# A minibinder's interface with a CoA-binding domain-containing protein

The starting design was a 69-residue helical minibinder that lay against its target, a CoA-binding domain-containing protein, mainly through its first and third helices.

Target sequence: MQDLINEFISQKRFAIVGATDDPQKYGNEIFKNLRSRGYEVYPVNPRLKELEGSKCYPTLSDIPVKVDVVDIVVPPTVAEEVVKEAKRLGLECIWLQPGAESEAIVSFCQENGMKVVYNVCVMMN

Starting binder sequence: GLEPISREDANRMLAFIIREPDYADEYPDARVSEADRAWLRRNRERFLRFLEENVGSDFFSRRLDRLLQ

Predicted complex (target, then binder):
């Protein structure tokens, strides 16, 4: 797991699925953290057009570049649909934040040749 | 350290303090069980110390306290 974590944090383009403008939510804290570390962040939230000066995309498919890491900050039932979309887009690097993972999602990623990091918070790595 | 916390326990704690406050209004299955809440309460001091040592803000600490109120 640590080698995979090191690979993911060495990348540049992060989609943040579940990024939000609510400062009491985890998706807001993650967005601020990754941006402050110099990552190219692509917030995904169907209810927002913009997040703190960055364009916000309704879905992963709407991001106009191929991101390196899909960082998932939504509940497991939503996260299942996100990883299926990531597969369709050829996005191979999935990071499930605490609270987003399930055994089914991890199995889906592994069965489809997708690298998956789980049970670790990106803000502590 | 006084009582090291395993990476597994730390991640489990984080999942609980995110899941209910952020998701339970729209996704009732995100609610933390009584048994898990009791586990968090038994380990509250260890978890607060871990968060203080590993996170530069009180975001997670405030969530832990709110969940245990």
């Amino acid at each position: 797991m640590q080698d995979l974590i090191n690979e993911f944090i060495s990348q540049k383009r992060f989609a943040i699925v579940g990024a939000t403008d609510d400062p009491q939510k985890y998706g807001n804290e993650i967005f601020k953290n990754l941006r402050s570390r110099g990552y190219e962040v692509y917030p995904v939230n169907p209810r927002l057009k913009e997040l703190e000066g960055s364009k916000c995309y309704p879905t992963l498919s709407d991001i106009p570049v191929k991101v390196d890491v899909v960082d998932i900050v939504v509940p497991p039932t939503v996260a299942e649909e996100v990883v299926k979309e990531a597969k369709r887009l050829g996005l191979e690097c999935i990071w499930l934040q605490p609270g987003a993972e399930s055994e089914a999602i991890v199995s889906f990623c592994q069965e489809n040749g997708m690298k998956v990091v789980y049970n670790v918070c990106v803000m502590m790595n | 350290g006084l009582e090291p916390i395993s990476r597994e326990d730390a991640n489990r704690m984080l999942a609980f303090i995110i899941r209910e406050p952020d998701y339970a209004d729209e996704y009732p299955d995100a609610r933390v069980s009584e048994a898990d809440r009791a586990w968090l309460r038994r380990n509250r001091e260890r978890f607060l110390r871990f968060l203080e040592e590993n996170v530069g803000s009180d975001f997670f600490s405030r969530r832990l306290d709110r969940l245990l109120q």

All structures and outcomes here were computed, and none was measured.

Along binder helix 1, Leu14, Ala15 and Ile18 covered target Pro98, Asp22 met target Lys25 and Tyr26, and Tyr23 lay against the target loop from Val73 to Pro75. From helix 3, Phe59 and Phe60 also gathered around target Tyr26, with Phe60 reaching target Met123 and Met124. Each mutant was made from the running best and compared with it.

## Helix 1 and the target loops

The Tyr23Phe mutant was predicted to associate with the target less readily than the starting design. The binder's ring still rested on target Val74 and Pro75, but without its hydroxyl it could not hydrogen-bond to the backbone of target Val73. That bond probably helped fix the ring against the loop, and tyrosine was kept.

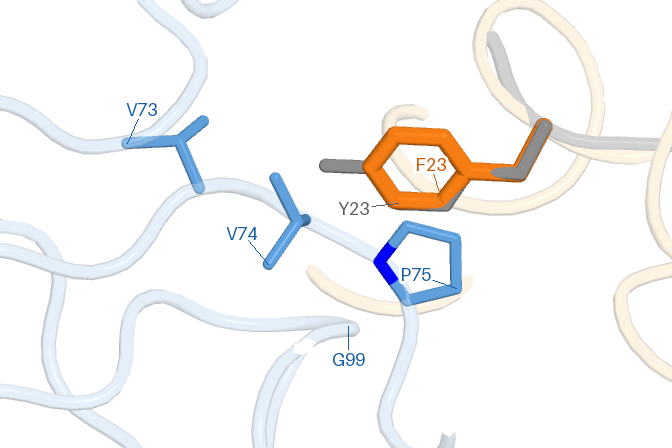
Tyr23Phe beside target Val73, Val74, Pro75 and Gly99, with the old side chain gray, the new one orange and target residues blue. These views use one predicted model apiece and draw its polar contacts as dashes; a bond that most other predictions lack is treated as absent in the text.

With Ile18Thr, the modelled complex seemed more loosely bound. Isoleucine had touched target Tyr26 and Pro98; threonine kept the former contact and exchanged the latter for a hydrogen bond to the Pro98 backbone. The new bond apparently did not repay the loss of nonpolar surface between these rings, so isoleucine stayed.

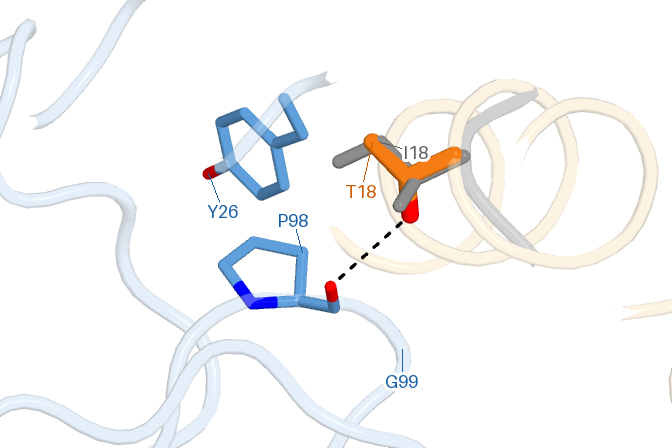
Ile18Thr with target Tyr26, Pro98 and Gly99.

Glu26Pro yielded a far looser binder in the prediction and was discarded. Binder Glu26 had formed a salt bridge with target Arg47, whereas the mutant could not be placed reliably on the target. Proline lacks an amide hydrogen and may have distorted the end of helix 1, so the missing charge need not have been the cause.

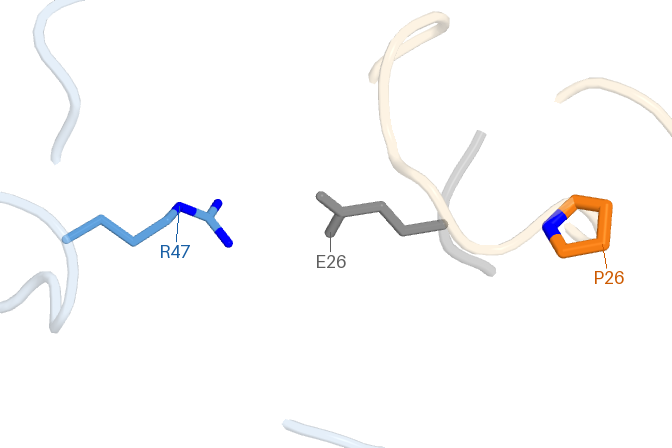
Glu26Pro laid onto the earlier design's pose, with target Arg47.

## Around the methionine patch

Val55Ile was a predicted gain for binding. In the binder loop between helices 2 and 3, valine had reached only target Met124, while isoleucine also reached Met123. The extra carbon plausibly covered more of this hydrophobic patch while preserving the branched shape of the side chain. This mutant became the running best.

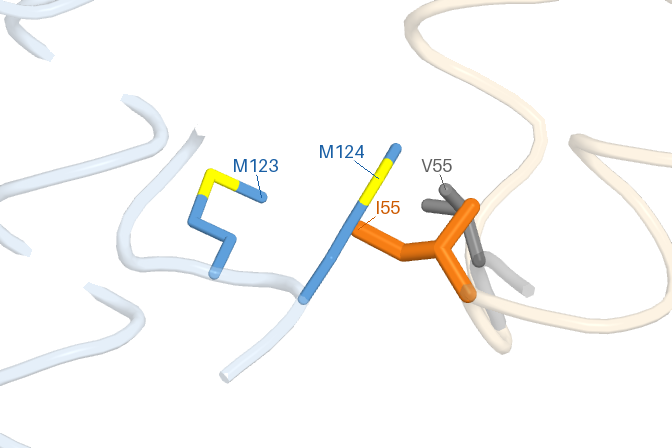
Val55Ile with target Met123 and Met124.

In silico, Ser61Ala lowered affinity for the target, and it was dropped. Neither residue at this helix 3 position made a lasting target contact. Elsewhere, binder Glu26 lost its salt bridge to target Arg47 and binder Ile55 lost target Met123. The effect was presumably indirect, though the contacts did not show how it arose.

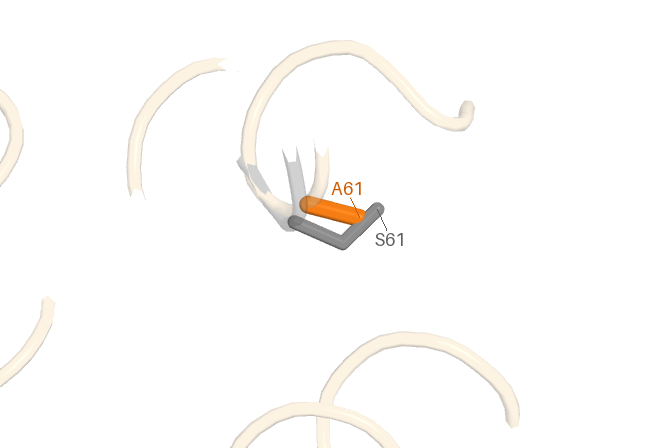
Ser61Ala, with no target residue near enough to be drawn.

## The target surface from Val73 to Pro76

When the Ile55 binder carried Tyr23Phe, its computed affinity fell sharply. The bond to the target Val73 backbone disappeared again, although the ring stayed on target Val74 and Pro75. Binder Ile55 also let go of target Met123, suggesting that the hydroxyl influenced how the wider interface settled. Tyrosine was retained.

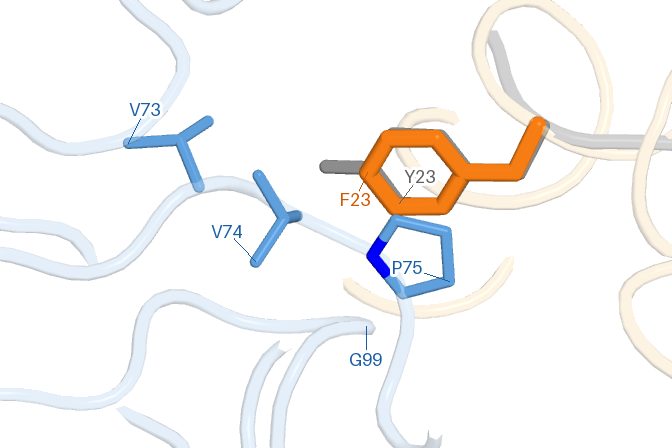
Tyr23Phe in the Ile55 design, with target Val73, Val74, Pro75 and Gly99.

The Ala30Leu mutant was predicted to associate far more readily than the running best. Alanine, in the loop after binder helix 1, had made no persistent contact, but leucine reached the nonpolar ring of target Pro76. Binder Arg19 also gained hydrogen bonds to the backbone of target Gly99 and Glu101, so the benefit may have combined local packing with better seating of the helix. The salt bridge from binder Glu26 to target Arg47 was lost, and thus appeared dispensable. Leu30 was carried forward with Ile55.

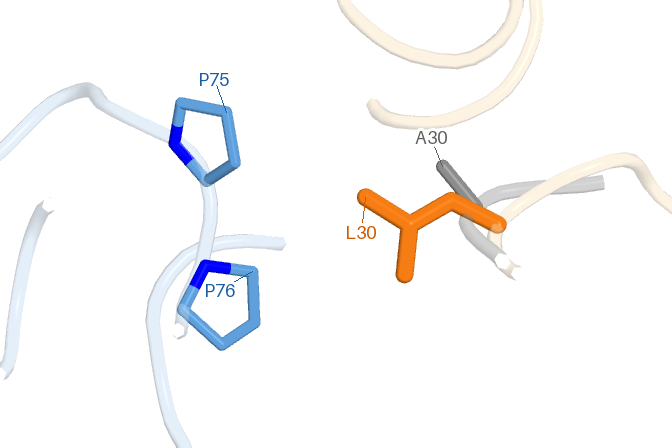
Ala30Leu with target Pro75 and Pro76.

With Tyr23Phe on this new running best, the modelled complex seemed much more loosely bound. The binder's tyrosine had by now bonded to the backbone of target Val74 as well as Val73, and phenylalanine kept only the ring packing. Binder Leu30 also came off target Pro76, while binder Phe59 picked up target Gln24. The hydroxyl again looked like an anchor, and it stayed.

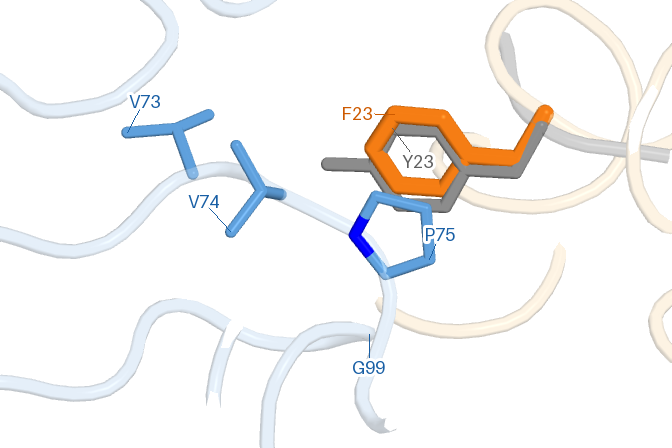
Tyr23Phe in the Leu30 design, with target Val73, Val74, Pro75 and Gly99.

## The middle of helix 1

Leu14Ile yielded a far looser predicted binder and was set aside. Either side chain touched target Pro98 and Met124, so the local contacts did not explain the result, although binder Leu30 lost target Pro76. Isoleucine branches next to the backbone and suits helices less well than leucine, which may have shifted helix 1.

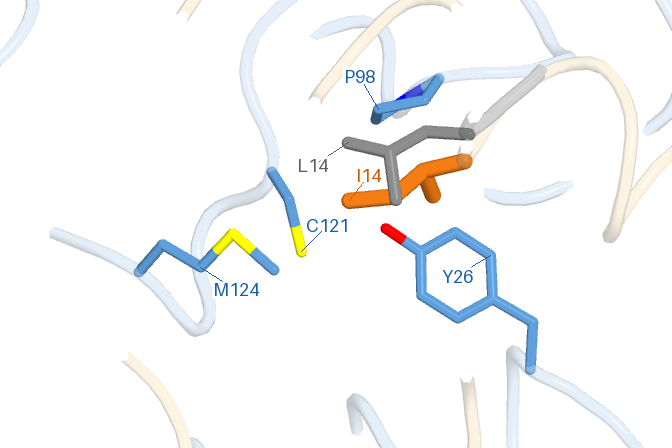
Leu14Ile among target Tyr26, Pro98, Cys121 and Met124.

Ala15Gly was a predicted loss for binding. Alanine and glycine each only grazed target Pro98 and Gly99, leaving no change in contacts to blame. Glycine's flexible backbone may have made binder helix 1 less stable, and alanine was kept.

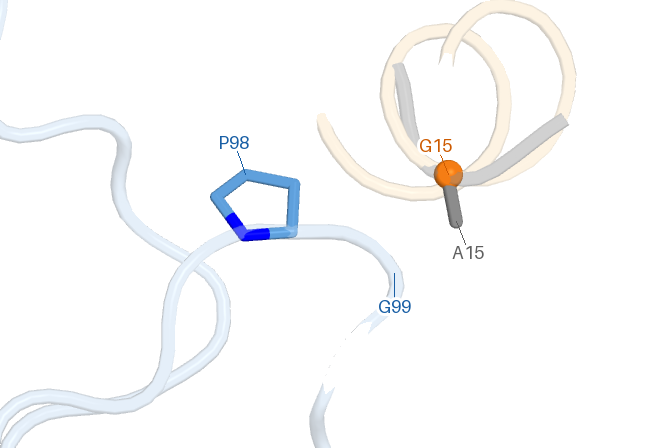
Ala15Gly opposite target Pro98 and Gly99.

In silico, Ile18Thr lowered the affinity of the running best greatly, and it was not adopted. Threonine still met target Tyr26, as isoleucine had, but binder Ile55 lost target Met123 and binder Phe60 lost target Cys121 and Met124. The larger, nonpolar isoleucine probably supported the packing around it.

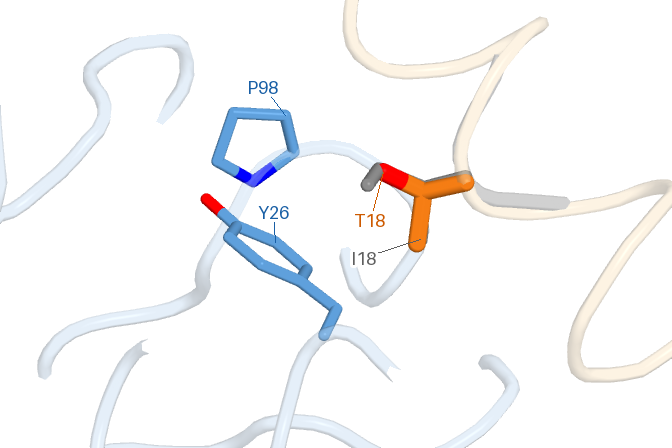
Ile18Thr in the Leu30 design, with target Tyr26 and Pro98.

When the binder carried Arg19Lys, its expected affinity fell steeply. Lysine kept the positive charge and the contact with target Gly99, but not the hydrogen bonds to the Gly99 and Glu101 backbone. Binder Leu30 left target Pro76, and binder Phe59 gained target Gln24. Arginine was retained; its broad guanidinium group could probably span backbone carbonyls that lysine's amine could not.

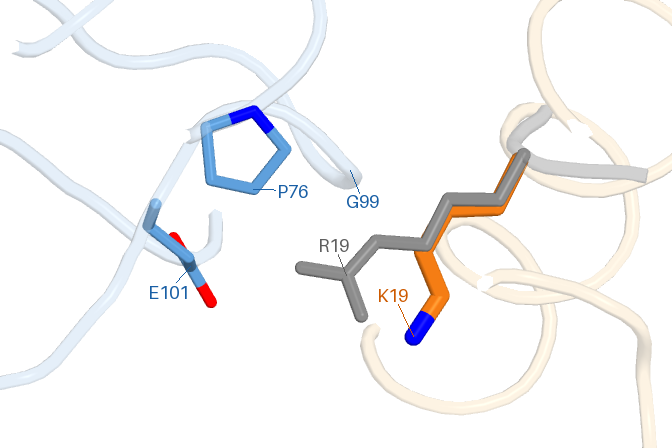
Arg19Lys with target Pro76, Gly99 and Glu101.

The Ala15Asn mutant was predicted to associate far less readily and was dropped. Where alanine had merely brushed the surface, asparagine packed against target Pro98 and hydrogen-bonded to target Glu101. Binder Phe59 gained target Gln24, but binder Leu30 lost target Pro76, and binder Asn54 and Phe60 lost target Met124. Taken with the glycine result, this suggested that position 15 suited a small residue that favors helices.

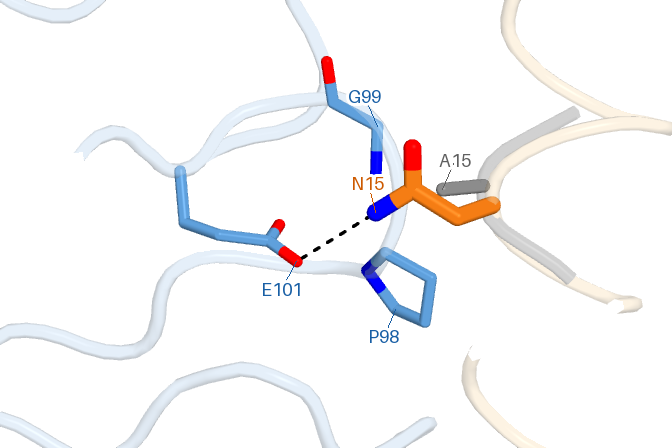
Ala15Asn with target Pro98, Gly99 and Glu101.

With Asp22Ile, the computed complex seemed far more loosely bound. Binder Asp22 had lain against target Lys25 and hydrogen-bonded to the backbone of target Tyr26. Isoleucine's side chain cannot make that bond, which was a plausible cause, but the mutant's position was too uncertain for new contacts to be read. Aspartate stayed.

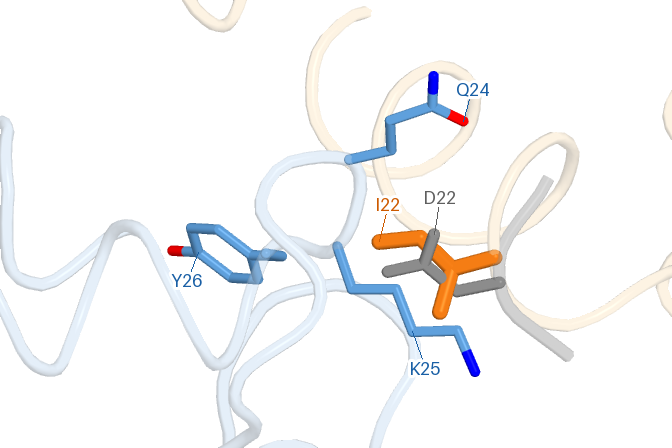
Asp22Ile with target Gln24, Lys25 and Tyr26.

Arg19Asp yielded a much looser binder in the prediction and was discarded. It too had no dependable placement on the target. Aspartate is short and negatively charged, so it was unlikely to reproduce arginine's bonds to the backbone of target Gly99 and Glu101, and the Glu101 carboxylate may have repelled it.

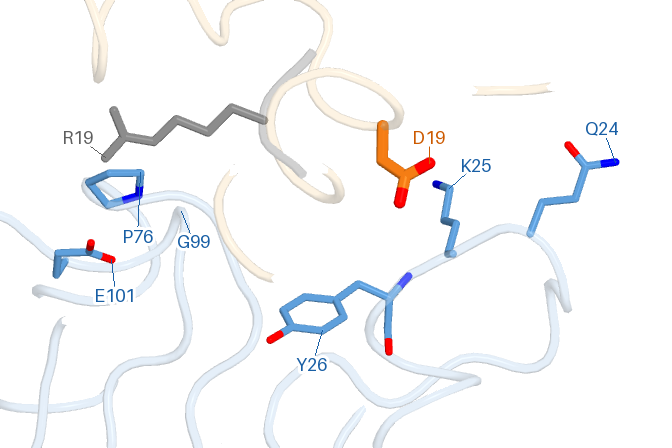
Arg19Asp laid onto the earlier design's pose, with target residues including Tyr26, Pro76, Gly99 and Glu101.

Arg19Leu was a large predicted loss for binding. Leucine traded arginine's hydrogen bonds for packing against target Val73, Val74, Gly99 and Ala100. Binder Ile18 gained target Cys121, binder Tyr27 gained target Val78, and binder Leu30 moved from target Pro76 to Pro75. Meanwhile, binder Tyr23 lost its bonds to the target backbone. Broader nonpolar contact apparently could not replace these directional interactions, and arginine remained.

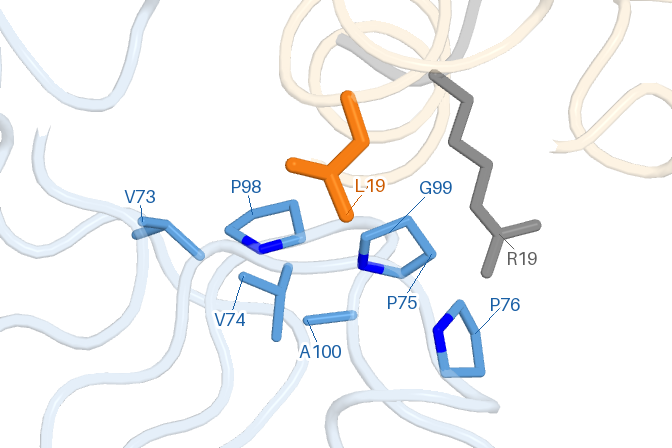
Arg19Leu with target Val73 to Pro76 and Pro98 to Ala100.

## The aromatic face of helix 3

In silico, Phe60Arg lowered affinity severely, and it was not kept. The binder's phenylalanine had nestled among target Tyr26, Cys121, Met123 and Met124, whereas arginine found no stable partner on the target. Binder Leu30 lost target Pro76, although binder Asn11 and Phe59 gained target Pro98 and Gln24, respectively. Burying a charge in this largely nonpolar site was probably too costly.

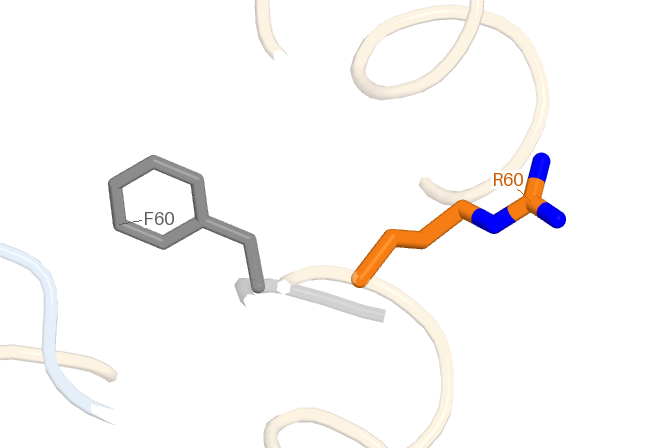
Phe60Arg, with the old binder laid onto the new pose and no target residue near enough to be drawn.

## The interface as a whole

The best design overall carried Val55Ile and Ala30Leu. It was predicted to bind far better than the starting design, and its interface was modelled with confidence.

Final binder sequence: GLEPISREDANRMLAFIIREPDYADEYPDLRVSEADRAWLRRNRERFLRFLEENIGSDFFSRRLDRLLQ

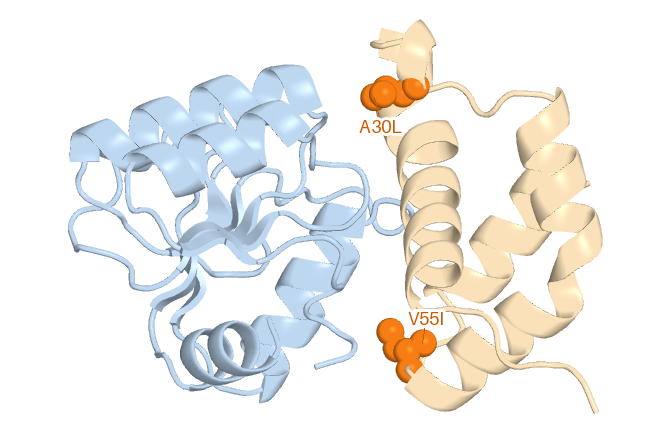
The whole final complex, with the target pale blue, the binder pale orange and the side chains from Ala30Leu and Val55Ile as orange spheres.

The predictions favored a binder that covered the target's prolines, methionines and Tyr26 with well-fitted hydrophobic side chains. On the binder, that meant leucine at 14 against target Pro98 and Met124, isoleucine at 18 against target Tyr26, and phenylalanine at 60 between that tyrosine and the methionines. The binder loops did better with longer nonpolar residues, with Leu30 reaching target Pro76 and Ile55 spanning target Met123 and Met124.

They also favored hydrogen bonds from helix 1 to the target backbone: binder Arg19 to target Gly99 and Glu101, binder Asp22 to target Tyr26, and the binder Tyr23 hydroxyl to target Val73 and Val74. Binder position 15 did best with alanine, and position 61 did better with serine despite having no lasting target contact.

The changes to avoid, by these predictions, were proline or glycine at the helix 1 sites tried, polar or charged residues at binder positions 18 and 60, and trading hydrogen bonds to the target backbone for extra packing. Even conservative replacements such as Tyr23Phe, Arg19Lys and Leu14Ile were costly, which suggested that this surface was sensitive to the exact shape and hydrogen-bonding groups of each side chain.